Target, the Replication initiator A N-terminal domain-containing protein from Clostridia: MKTNYFYGTQAEQFSFIRIPKELVVGEAFSSLSIQAKILYGMLLDRMGMSYKNKWMDEENKVYIVYSLDEIQSDMNVSKHKAVDCLAELEDVGLIVKKKRGKGLPNQIYVKNFAKTQVASASV
Starting binder, a nanobody numbered sequentially along the chain: QVQLQESGGGLVEAGGSLRLSCLGSGLTSSIDAMGWFRQAPGKEREFVASITVGGGGTNYADSVKGRFTISRDNAKNTVYLQMSSLKPEDTAVYYCAGLLTSGRTVWGQGTQVTVSS

Predicted complex (target, then binder):
């Protein structure tokens, strides 16, 4: 693979996984592994797509699906690591999983943590 | 890769019935949910109905509840939308959509439904 310097006239050529800065630098999430933080960013991307495309449950809650196989492939991690990352996120309240039975991927609800709490604290 | 193809659209009188079909092809094991959306001229595309691969999770827009029924073939390659008590306001292009296990959505090309008064 070849690499080049950035030159002053070049436009940005990347797509990004956006990870909330507070998740990375904030002390409240210091217990999360780096892989779990990256996974949350990937879940937010899918949350945005599900919102746009109206993938909603019967209570009008937006959900995503993201199988363990796809997580392993996208993140280049073992099954055990993918399971652990999801458990880390659920333990801190950043996702909720809805189990659907044998062999079916879970529905995942991605929770927002930053704006709602900060906005509610200021009057 | 997943491809979706709608069929069964057409012209129908108000109060009538129509059945839409959506056939999935390619890597269909990656489809977790399928649904129907519609877009009338000059309006945003709106949700109509969805069904999960397990069959227990159906959902309907309020505007179609009691009139439309979504169902899925046992082979899980085809989803149907049975439309009854059709109204002129149901006139739209109807799109089949699939929610993939990657978390992405795939869309069909659409089929026209026109309900005459």
């Amino acid at each position: 693979m070849k690499t080049n310097y950035f030159y002053g006239t070049q436009a940005e050529q990347f797509s990004f996984i956006r990870i909330p800065k507070e998740l990375v630098v904030g002390e409240a999430f210091s217990s999360l592994s780096i892989q779990a933080k990256i996974l949350y960013g990937m879940l937010l991307d899918r949350m945005g797509m599900s919102y746009k495309n109206k993938w909603m449950d019967e209570e009008n809650k937006v959900y995503i699906v993201y199988s363990l196989d796809e997580i392993q492939s996208d993140m280049n991690v073992s099954k055990h690591k993918a399971v652990d990352c999801l458990a880390e996120l659920e333990d801190v309240g950043l996702i909720v999983k809805k189990k659907r039975g044998k062999g079916l991927p879970n529905q995942i609800y991605v929770k927002n943590f930053a704006k709602t709490q900060v906005a509610s604290a200021s009057v | 890769q997943v491809q979706l193809q709608e069929s069964g659209g057409g012209l129908v009188e108000a109060g009538g019935s129509l059945r839409l079909s959506c056939l999935g092809s390619g890597l269909t094991s990656s489809i977790d949910a399928m649904g129907w959306f519609r877009q009338a001229p000059g309006k945003e595309r709106e949700f109509v109905a969805s069904i999960t691969v397990g069959g227990g999770g159906t959902n309907y827009a309020d505007s179609v509840k009691g009139r439309f029924t979504i169902s899925r073939d046992n082979a899980k390659n085809t989803v149907y939308l049975q439309m009854s008590s059709l109204k002129p306001e149901d006139t739209a292009v109807y799109y089949c959509a699939g929610l993939l296990t990657s978390g992405r959505t795939v869309w069909g090309q659409g089929t026209q439904v026109t309900v005459s008064s």
Nothing here has been tested at the bench: the structures and the verdicts on binding alike are a model's predictions.

The first variant, built on the starting design as the current lead, is G35N + G54I + L99P + T101L. In CDR1, G35 only grazes the target's W55, and in CDR2, G54 is at the edge of the target's L104. The CDR3 pair does more: L99 packs against W55 and Y63, and T101 shares a backbone-to-backbone H-bond with S67. With the current lead as the baseline, this variant is predicted to lower affinity for the target by a large margin, so the lead stays as it is. The model no longer settles on a placement for the binder, so there are no new contacts to read. Proline at 99 probably costs most of leucine's greasy reach, but four mutations came together and none can be singled out.

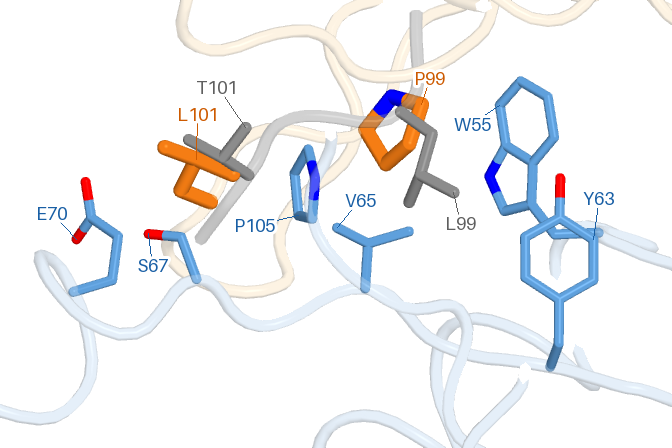
Close-up of T101L and L99P, laid onto the earlier design's pose, with old side chains gray, new ones orange and target residues W55, Y63, V65, S67, E70 and P105 blue. Here and below, any dashes link polar atoms that lie close in one sampled model; the discussion ignores those that don't recur across predictions.

Next, on the same lead, comes D32N + V53Y. D32, in CDR1, packs on the target's V65 and forms a salt bridge with its R100. V53, in CDR2, has no steady contact. Variant D32N + V53Y is annotated as affinity-lowering, a large predicted loss, and it is set aside. The computed pose is too uncertain to show what replaces the old contacts. A likely factor is charge: asparagine is neutral and cannot keep the salt bridge to R100, though the tyrosine may contribute too.

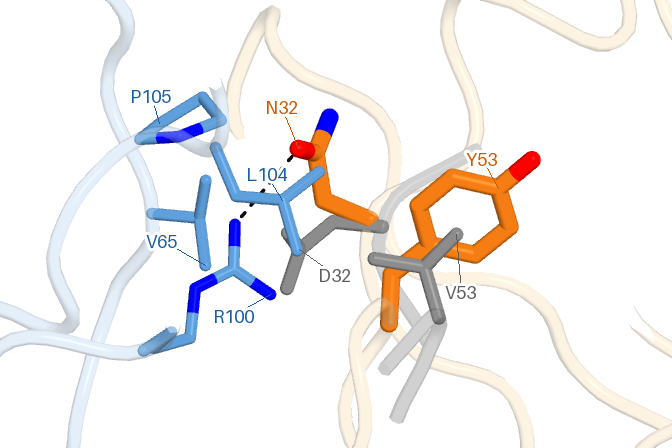
Close-up of D32N and V53Y with target residues V65, R100, L104 and P105.

G54S + T105P touches one quiet position and one busy one. G54 lies near the target's L104 with little contact, while T105, late in CDR3, H-bonds to N53 and W55 and packs on both. Here is the call for G54S + T105P: binding is predicted to be down, plainly, and the lead does not change. S54 finds no steady partner, and P105 keeps only a light touch on M49. Elsewhere the binder gains H-bonds from D32 to Y63 and from S50 to the backbone of K54, plus a salt bridge from R104 to D74, while N59 loses its H-bond to the backbone of M56. The gains evidently do not compensate; proline has no side-chain hydroxyl with which to replace threonine's H-bonds.

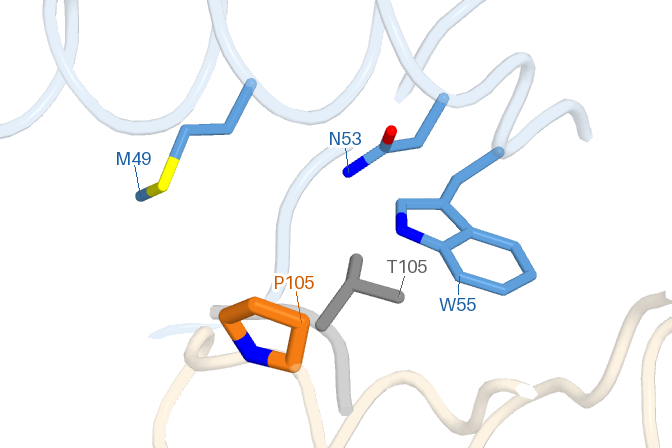
Close-up of T105P with target residues M49, N53 and W55.

Two CDR3 neighbors of the binding loop change in L99I + G103D. L99 packs on the target's W55 and Y63, and G103 pairs backbone to backbone with V65. The L99I + G103D variant is a drop; it is predicted to bind the target much worse, and the lead carries on unchanged. No trustworthy pose emerges. Isoleucine is as greasy as leucine but branches closer to the backbone, so shape may matter at 99; equally, the bulk and charge of aspartate at 103 may be to blame.

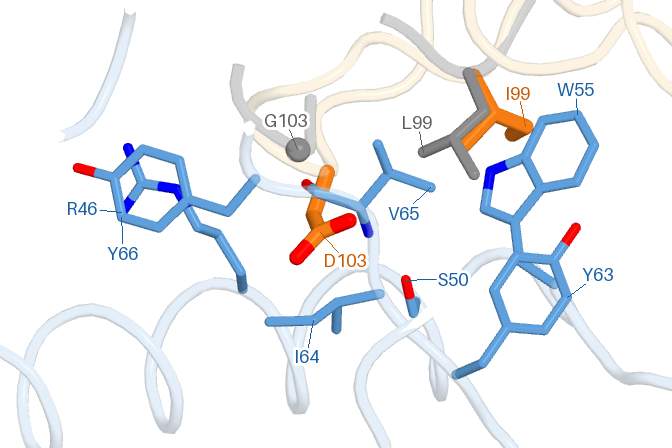
Close-up of L99I and G103D, laid onto the earlier design's pose, with target residues R46, S50, W55, Y63, I64, V65 and Y66.

A97W + G98E falls at the start of CDR3. A97 is a small residue packed on the target's W55, and G98 makes slight contact with the same tryptophan. With the current lead as the baseline, A97W + G98E is predicted to lower affinity for the target severely, and it is not kept. The modelled binder has no dependable placement. Both replacements are much larger than what they replace, so crowding against W55 is a reasonable suspicion.

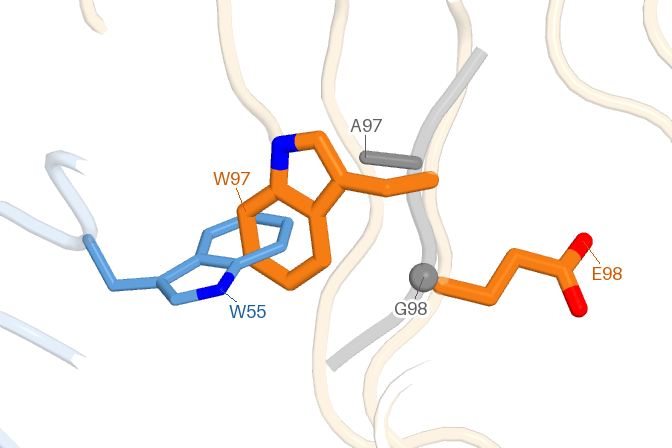
Close-up of A97W and G98E, laid onto the earlier design's pose, with target residue W55.

D32W + V53F + S102D + R104L spans three loops' worth of chemistry. D32 holds V65 and the salt bridge to R100; V53 has no steady partner; S102, in CDR3, H-bonds through its backbone to R46 and packs on E70; R104 packs on M49 but sits near R46, a like charge. The variant is annotated as affinity-lowering, a plain predicted loss, and the lead stands. This time the pose can be read. W32 packs broadly, on V65, R100, L104, P105 and Q107, while F53 still finds nothing steady, D102 keeps the contacts of S102, and L104 still packs on M49. More surface at 32 does not rescue the variant, perhaps because the salt bridge is gone; D102 also puts a negative charge beside E70.

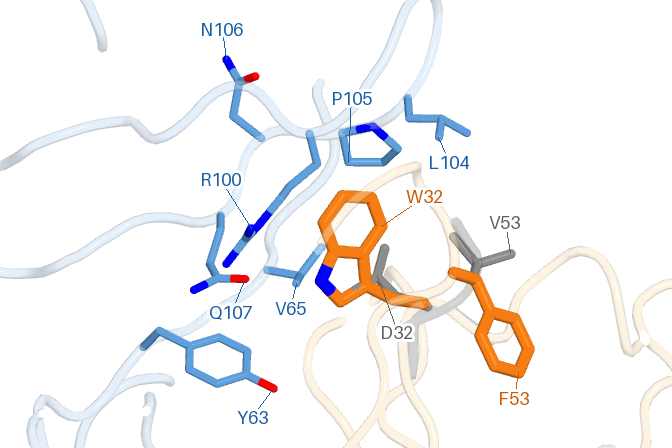
Close-up of D32W and V53F with target residues Y63, V65, R100, L104, P105, N106 and Q107.

S50N + G55S + G57H + R104N covers three CDR2 positions and one in CDR3. S50 only brushes the target's W55, G55 and G57 have no steady contact, and R104 packs on M49 with its charge close to R46. Here is the call for this variant: binding is predicted to be up, and all four mutations enter the new current lead. N50 now H-bonds to the backbone of K54 and packs on W55. H57 H-bonds to the backbone of the target's D57 and packs on D57 and E58, with S55 just reaching E58. N104 has little more than a touch on M49. New polar contacts from CDR2, and relief from the like charge near R46, plausibly both help, but the split between them is unknown.

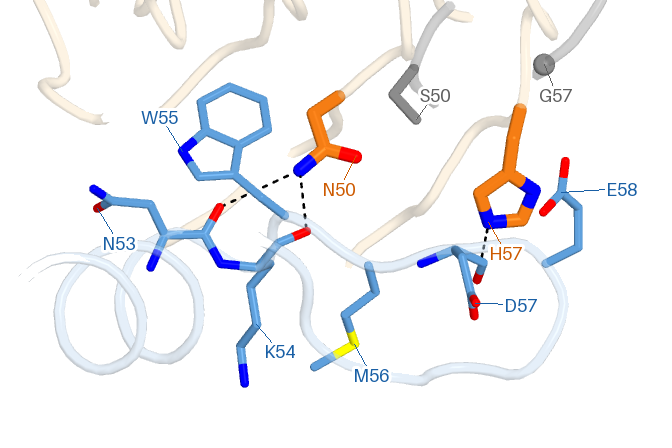
Close-up of S50N and G57H with target residues N53, K54, W55, M56, D57 and E58.

On this new lead, the next variant is V53E + S55E + L99M + G103L. V53 lightly touches the target's R100 and L104, S55 touches E58, L99 packs on W55, Y63 and V65, and G103 shares a backbone-to-backbone H-bond with V65. The variant is a drop; it is predicted to bind the target far worse, and the lead is untouched. E53 has no steady contact, E55 sits near the like-charged E58, M99 keeps W55 and Y63 but not V65, and L103 packs on R46 and M49. D32 gains an H-bond to Y63, and T101 gains packing on V65 and an H-bond to E70. In exchange, the backbone links from T101 to S67 and from S102 to R46 disappear, as does the packing of S102 on E70. Added negative charge near E58 is one likely cost among several.

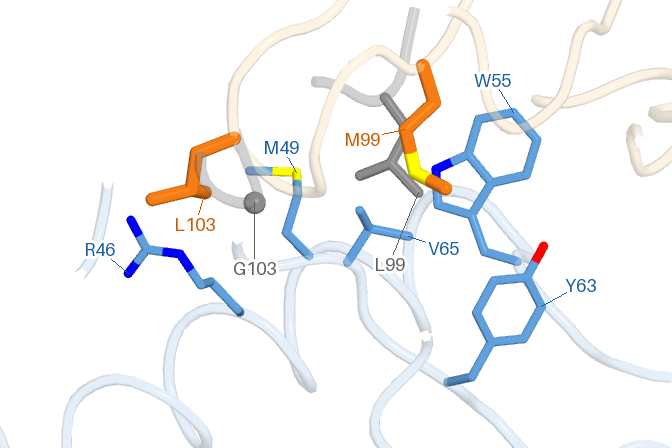
Close-up of L99M and G103L with target residues R46, M49, W55, Y63 and V65.

G35M + H57I pairs a buried-looking CDR1 glycine, which barely meets the target's W55, with the histidine that H-bonds to the backbone of D57 and packs on D57 and E58. With the current lead as the baseline, G35M + H57I is predicted to lower affinity for the target by a wide margin; the lead remains. The model offers no firm pose. Isoleucine cannot make the histidine's H-bond, which fits the loss, but methionine's bulk at 35 could be enough by itself.

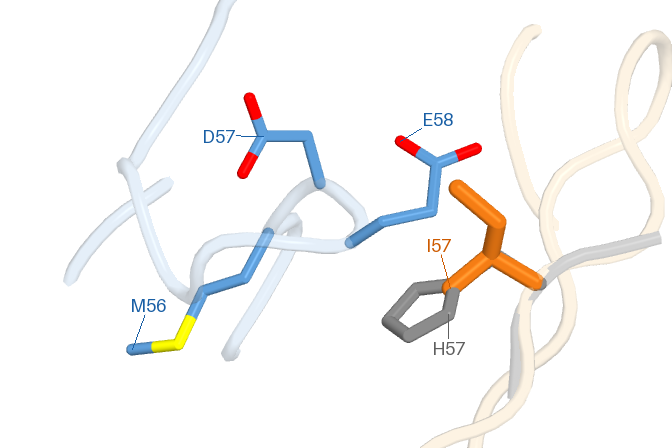
Close-up of H57I, laid onto the earlier design's pose, with target residues M56, D57 and E58.

T52I + T101F changes one threonine in CDR2 and one in CDR3. T52 H-bonds to the target's Y63, and T101 is linked to S67 backbone to backbone. Variant T52I + T101F is annotated as affinity-enhancing, again only a prediction, and both mutations join the current lead. I52 now packs on Y63, and F101 packs on L104 and P105. Around them, D32 gains an H-bond to Y63 but loses its packing on V65, N59 packs on M56, and the backbone H-bond to R46 passes from S102 to G103, which gives up its link to V65. The likely gain is nonpolar: a greasy aromatic ring suits a leucine and a proline.

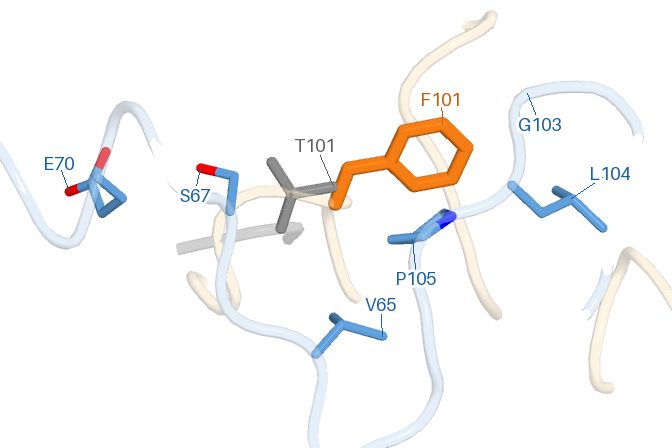
Close-up of T101F with target residues V65, S67, E70, G103, L104 and P105.

A33V + G35A + L99Y + G103S reshapes small residues and the main CDR3 anchor together. A33 packs on the target's W55, G35 skims it, L99 packs on W55, Y63 and V65, and G103 H-bonds through its backbone to R46. Here is the call for this variant: binding is predicted to be sharply down, and none of it is carried forward. The binder's position cannot be modelled with confidence. Every replacement is larger than the original, so tight space around W55 is a fair guess, with no way to tell which mutation matters most.

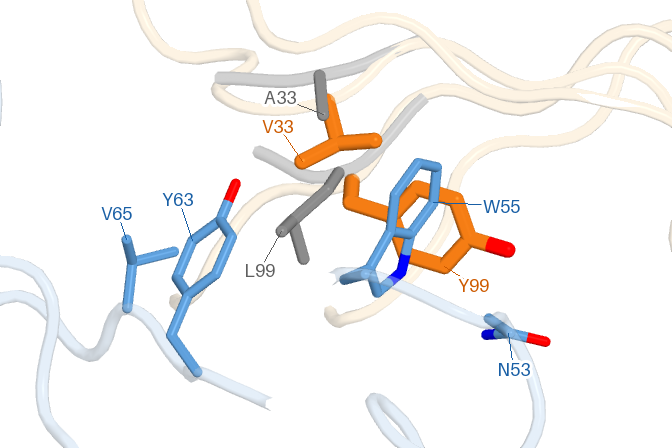
Close-up of L99Y and A33V, laid onto the earlier design's pose, with target residues N53, W55, Y63 and V65.

N50W + H57Y revisits two CDR2 residues. N50 H-bonds to the backbone of the target's N53 and K54 and packs on W55; H57 H-bonds to the backbone of D57 and packs on D57 and E58. The N50W + H57Y variant is a drop; it is predicted to bind the target far worse, so the lead keeps both residues. No reliable contacts can be assigned. Tryptophan is far bulkier than asparagine and poorly matched to its two backbone H-bonds, which may explain much of this, though the tyrosine is not cleared.

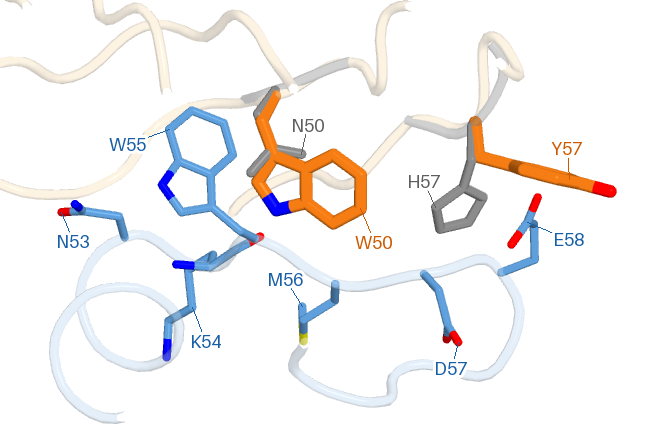
Close-up of N50W and H57Y, laid onto the earlier design's pose, with target residues N53, K54, W55, M56, D57 and E58.

M34V + V53I makes two conservative swaps. M34, in CDR1, lightly touches the target's W55, and V53 has no steady contact. With the current lead as the baseline, M34V + V53I is predicted to raise affinity for the target, and the lead now includes both. Yet V34 touches W55 no more than before, and I53 still lacks a steady partner. D32 regains its packing on V65, while N50 loses its H-bond to the backbone of N53, N59 its packing on M56, and L99 its packing on V65. The contacts do not explain the gain.

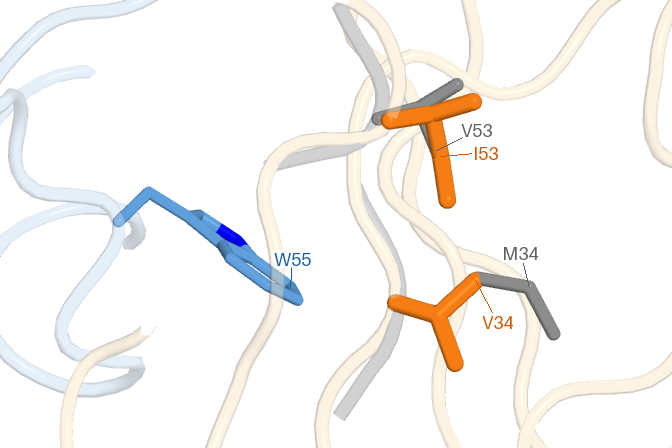
Close-up of M34V and V53I with target residue W55.

D32F + G103A returns to two working positions. D32 now H-bonds to the target's Y63, packs on V65 and salt-bridges R100; G103 gives a backbone H-bond to R46. Variant D32F + G103A is annotated as affinity-lowering, with a large predicted loss, and it is discarded. The pose is not dependable. Phenylalanine can offer neither the charge for R100 nor an H-bond for Y63, a likely part of the problem, although even the small step from glycine to alanine may matter.

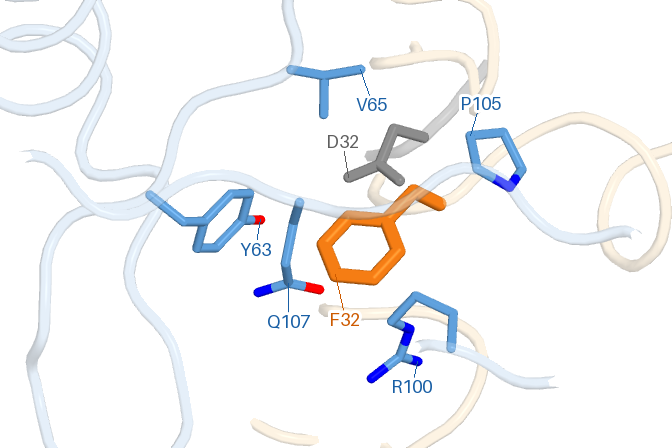
Close-up of D32F with target residues Y63, V65, R100, P105 and Q107.

D32W + S55A + L99M + S102D alters all three loops. D32 has the same three partners as before, S55 barely reaches the target's E58, L99 packs on W55 and Y63, and S102 H-bonds backbone to backbone with S67 and packs on E70. Here is the call for this variant: binding is predicted to be far down, and the lead holds. The model cannot place the binder convincingly. Losing the negative charge facing R100 while adding one near E70 is an unfavorable trade on paper, but the four effects cannot be separated.

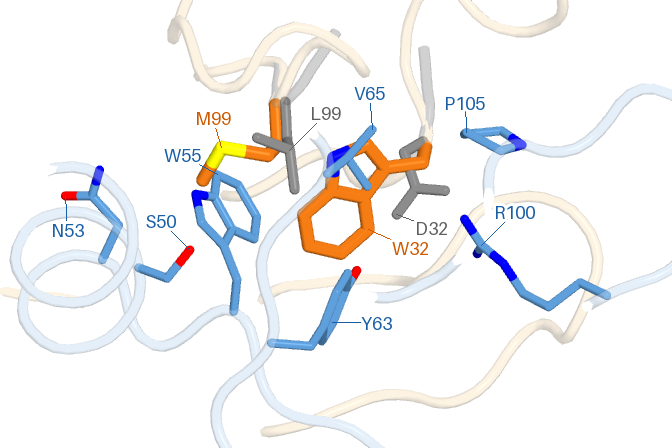
Close-up of D32W and L99M, laid onto the earlier design's pose, with target residues S50, N53, W55, Y63, V65, R100 and P105.

A33R + G35L + F101Y + N104S mixes large and small changes. A33 packs on the target's W55, G35 grazes it, F101 packs on L104 and P105, and N104 now H-bonds to R46 and E70. The variant is a drop; it is predicted to bind the target much worse, and the lead is retained. No settled interface is available to inspect. Arginine and leucine are big additions where alanine and glycine sat against W55, so crowding is the simplest inference.

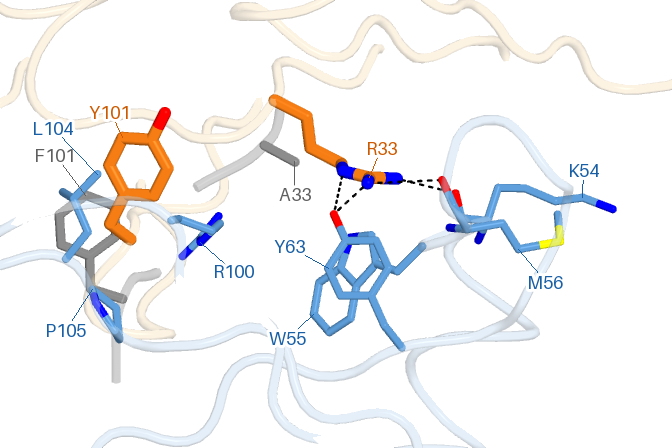
Close-up of F101Y and A33R with target residues K54, W55, M56, Y63, R100, L104 and P105.

L99V + S102D stays within CDR3. L99 packs on the target's W55 and Y63, while S102 pairs with the backbone of S67 through its own backbone and packs on E70. With the current lead as the baseline, L99V + S102D is predicted to lower affinity for the target drastically, and neither mutation is adopted. The modelled pose is again unreliable. Valine is shorter than leucine and aspartate brings a like charge toward E70; either could hurt.

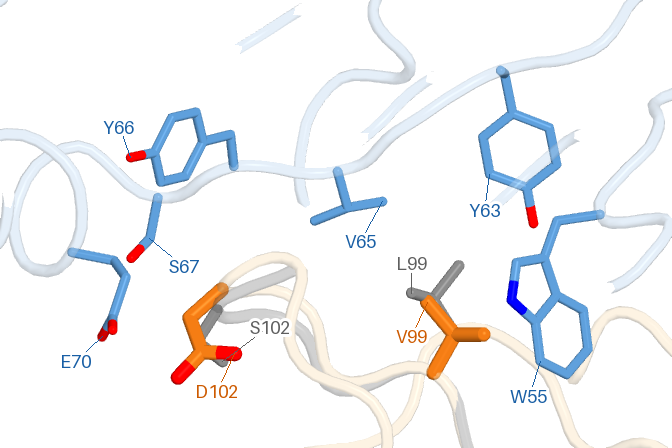
Close-up of S102D and L99V, laid onto the earlier design's pose, with target residues W55, Y63, V65, Y66, S67 and E70.

G35L + F101Y combines two mutations already met in a larger set. G35 lies lightly against the target's W55, and F101 packs on L104 and P105. Variant G35L + F101Y is annotated as affinity-lowering, a large predicted loss, and the lead does not move. No confident contacts replace the old ones. Leucine's bulk at 35 is a likely culprit, but the added hydroxyl at 101, beside nonpolar residues, cannot be ruled out.

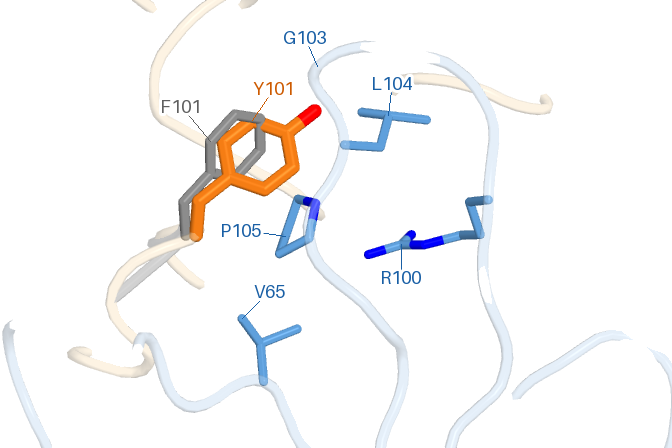
Close-up of F101Y, laid onto the earlier design's pose, with target residues V65, R100, G103, L104 and P105.

The best design overall is therefore the lead left by M34V + V53I, which also carries S50N, G55S, G57H, R104N, T52I and T101F. It is predicted to bind far better than the starting design.
Final binder: QVQLQESGGGLVEAGGSLRLSCLGSGLTSSIDAVGWFRQAPGKEREFVANIIIGSGHTNYADSVKGRFTISRDNAKNTVYLQMSSLKPEDTAVYYCAGLLFSGNTVWGQGTQVTVSS

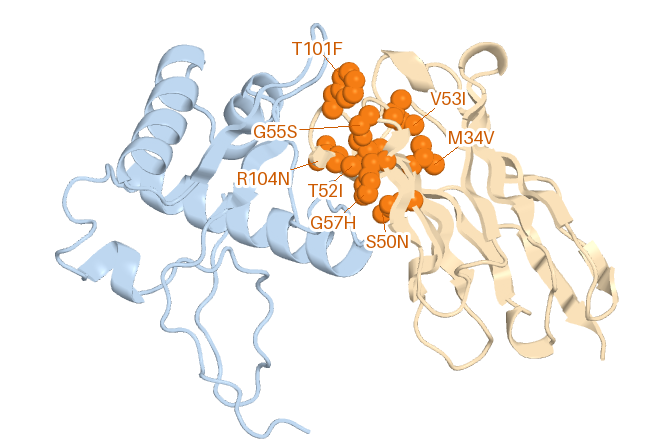
The whole final complex, target pale blue and binder pale orange, with the side chains that differ from the start as orange spheres.

What the predictions favor is a binder that closes around the target's W55 and Y63 with compact, greasy residues and meets the surrounding loops with well-placed polar ones. Leucine at 99 is the central anchor: proline, isoleucine, methionine, tyrosine and valine all appear only in losing variants, though always with other mutations. Around W55, keep 33, 35 and 97 small; every larger residue tried there coincides with a large predicted loss, again never in isolation.

At 32, keep aspartate, which answers R100 with the opposite charge; asparagine, phenylalanine and tryptophan all lose in combination, even when tryptophan packs widely. In CDR2, asparagine at 50 and histidine at 57 suit the exposed backbone of K54 and D57, and bulky or greasy substitutes for them fare badly. Isoleucine at 52 fits against Y63. Position 53 makes no steady contact in the final design, so the preference for isoleucine there is unexplained.

In CDR3, phenylalanine at 101 suits L104 and P105, with tyrosine a doubtful substitute. Keep serine at 102, because aspartate, which brings negative charge toward E70, loses each time, and keep glycine at 103, where nothing else tried has succeeded. Asparagine at 104 reaches R46 and E70 without arginine's like charge. Threonine at 105 deserves to stay for its contacts with N53 and W55. Above all, avoid added bulk against W55, negative charge near E58 or E70, and the loss of the charge that faces R100. Because mutations were always tried in groups, single changes at these positions would be the most informative next comparison.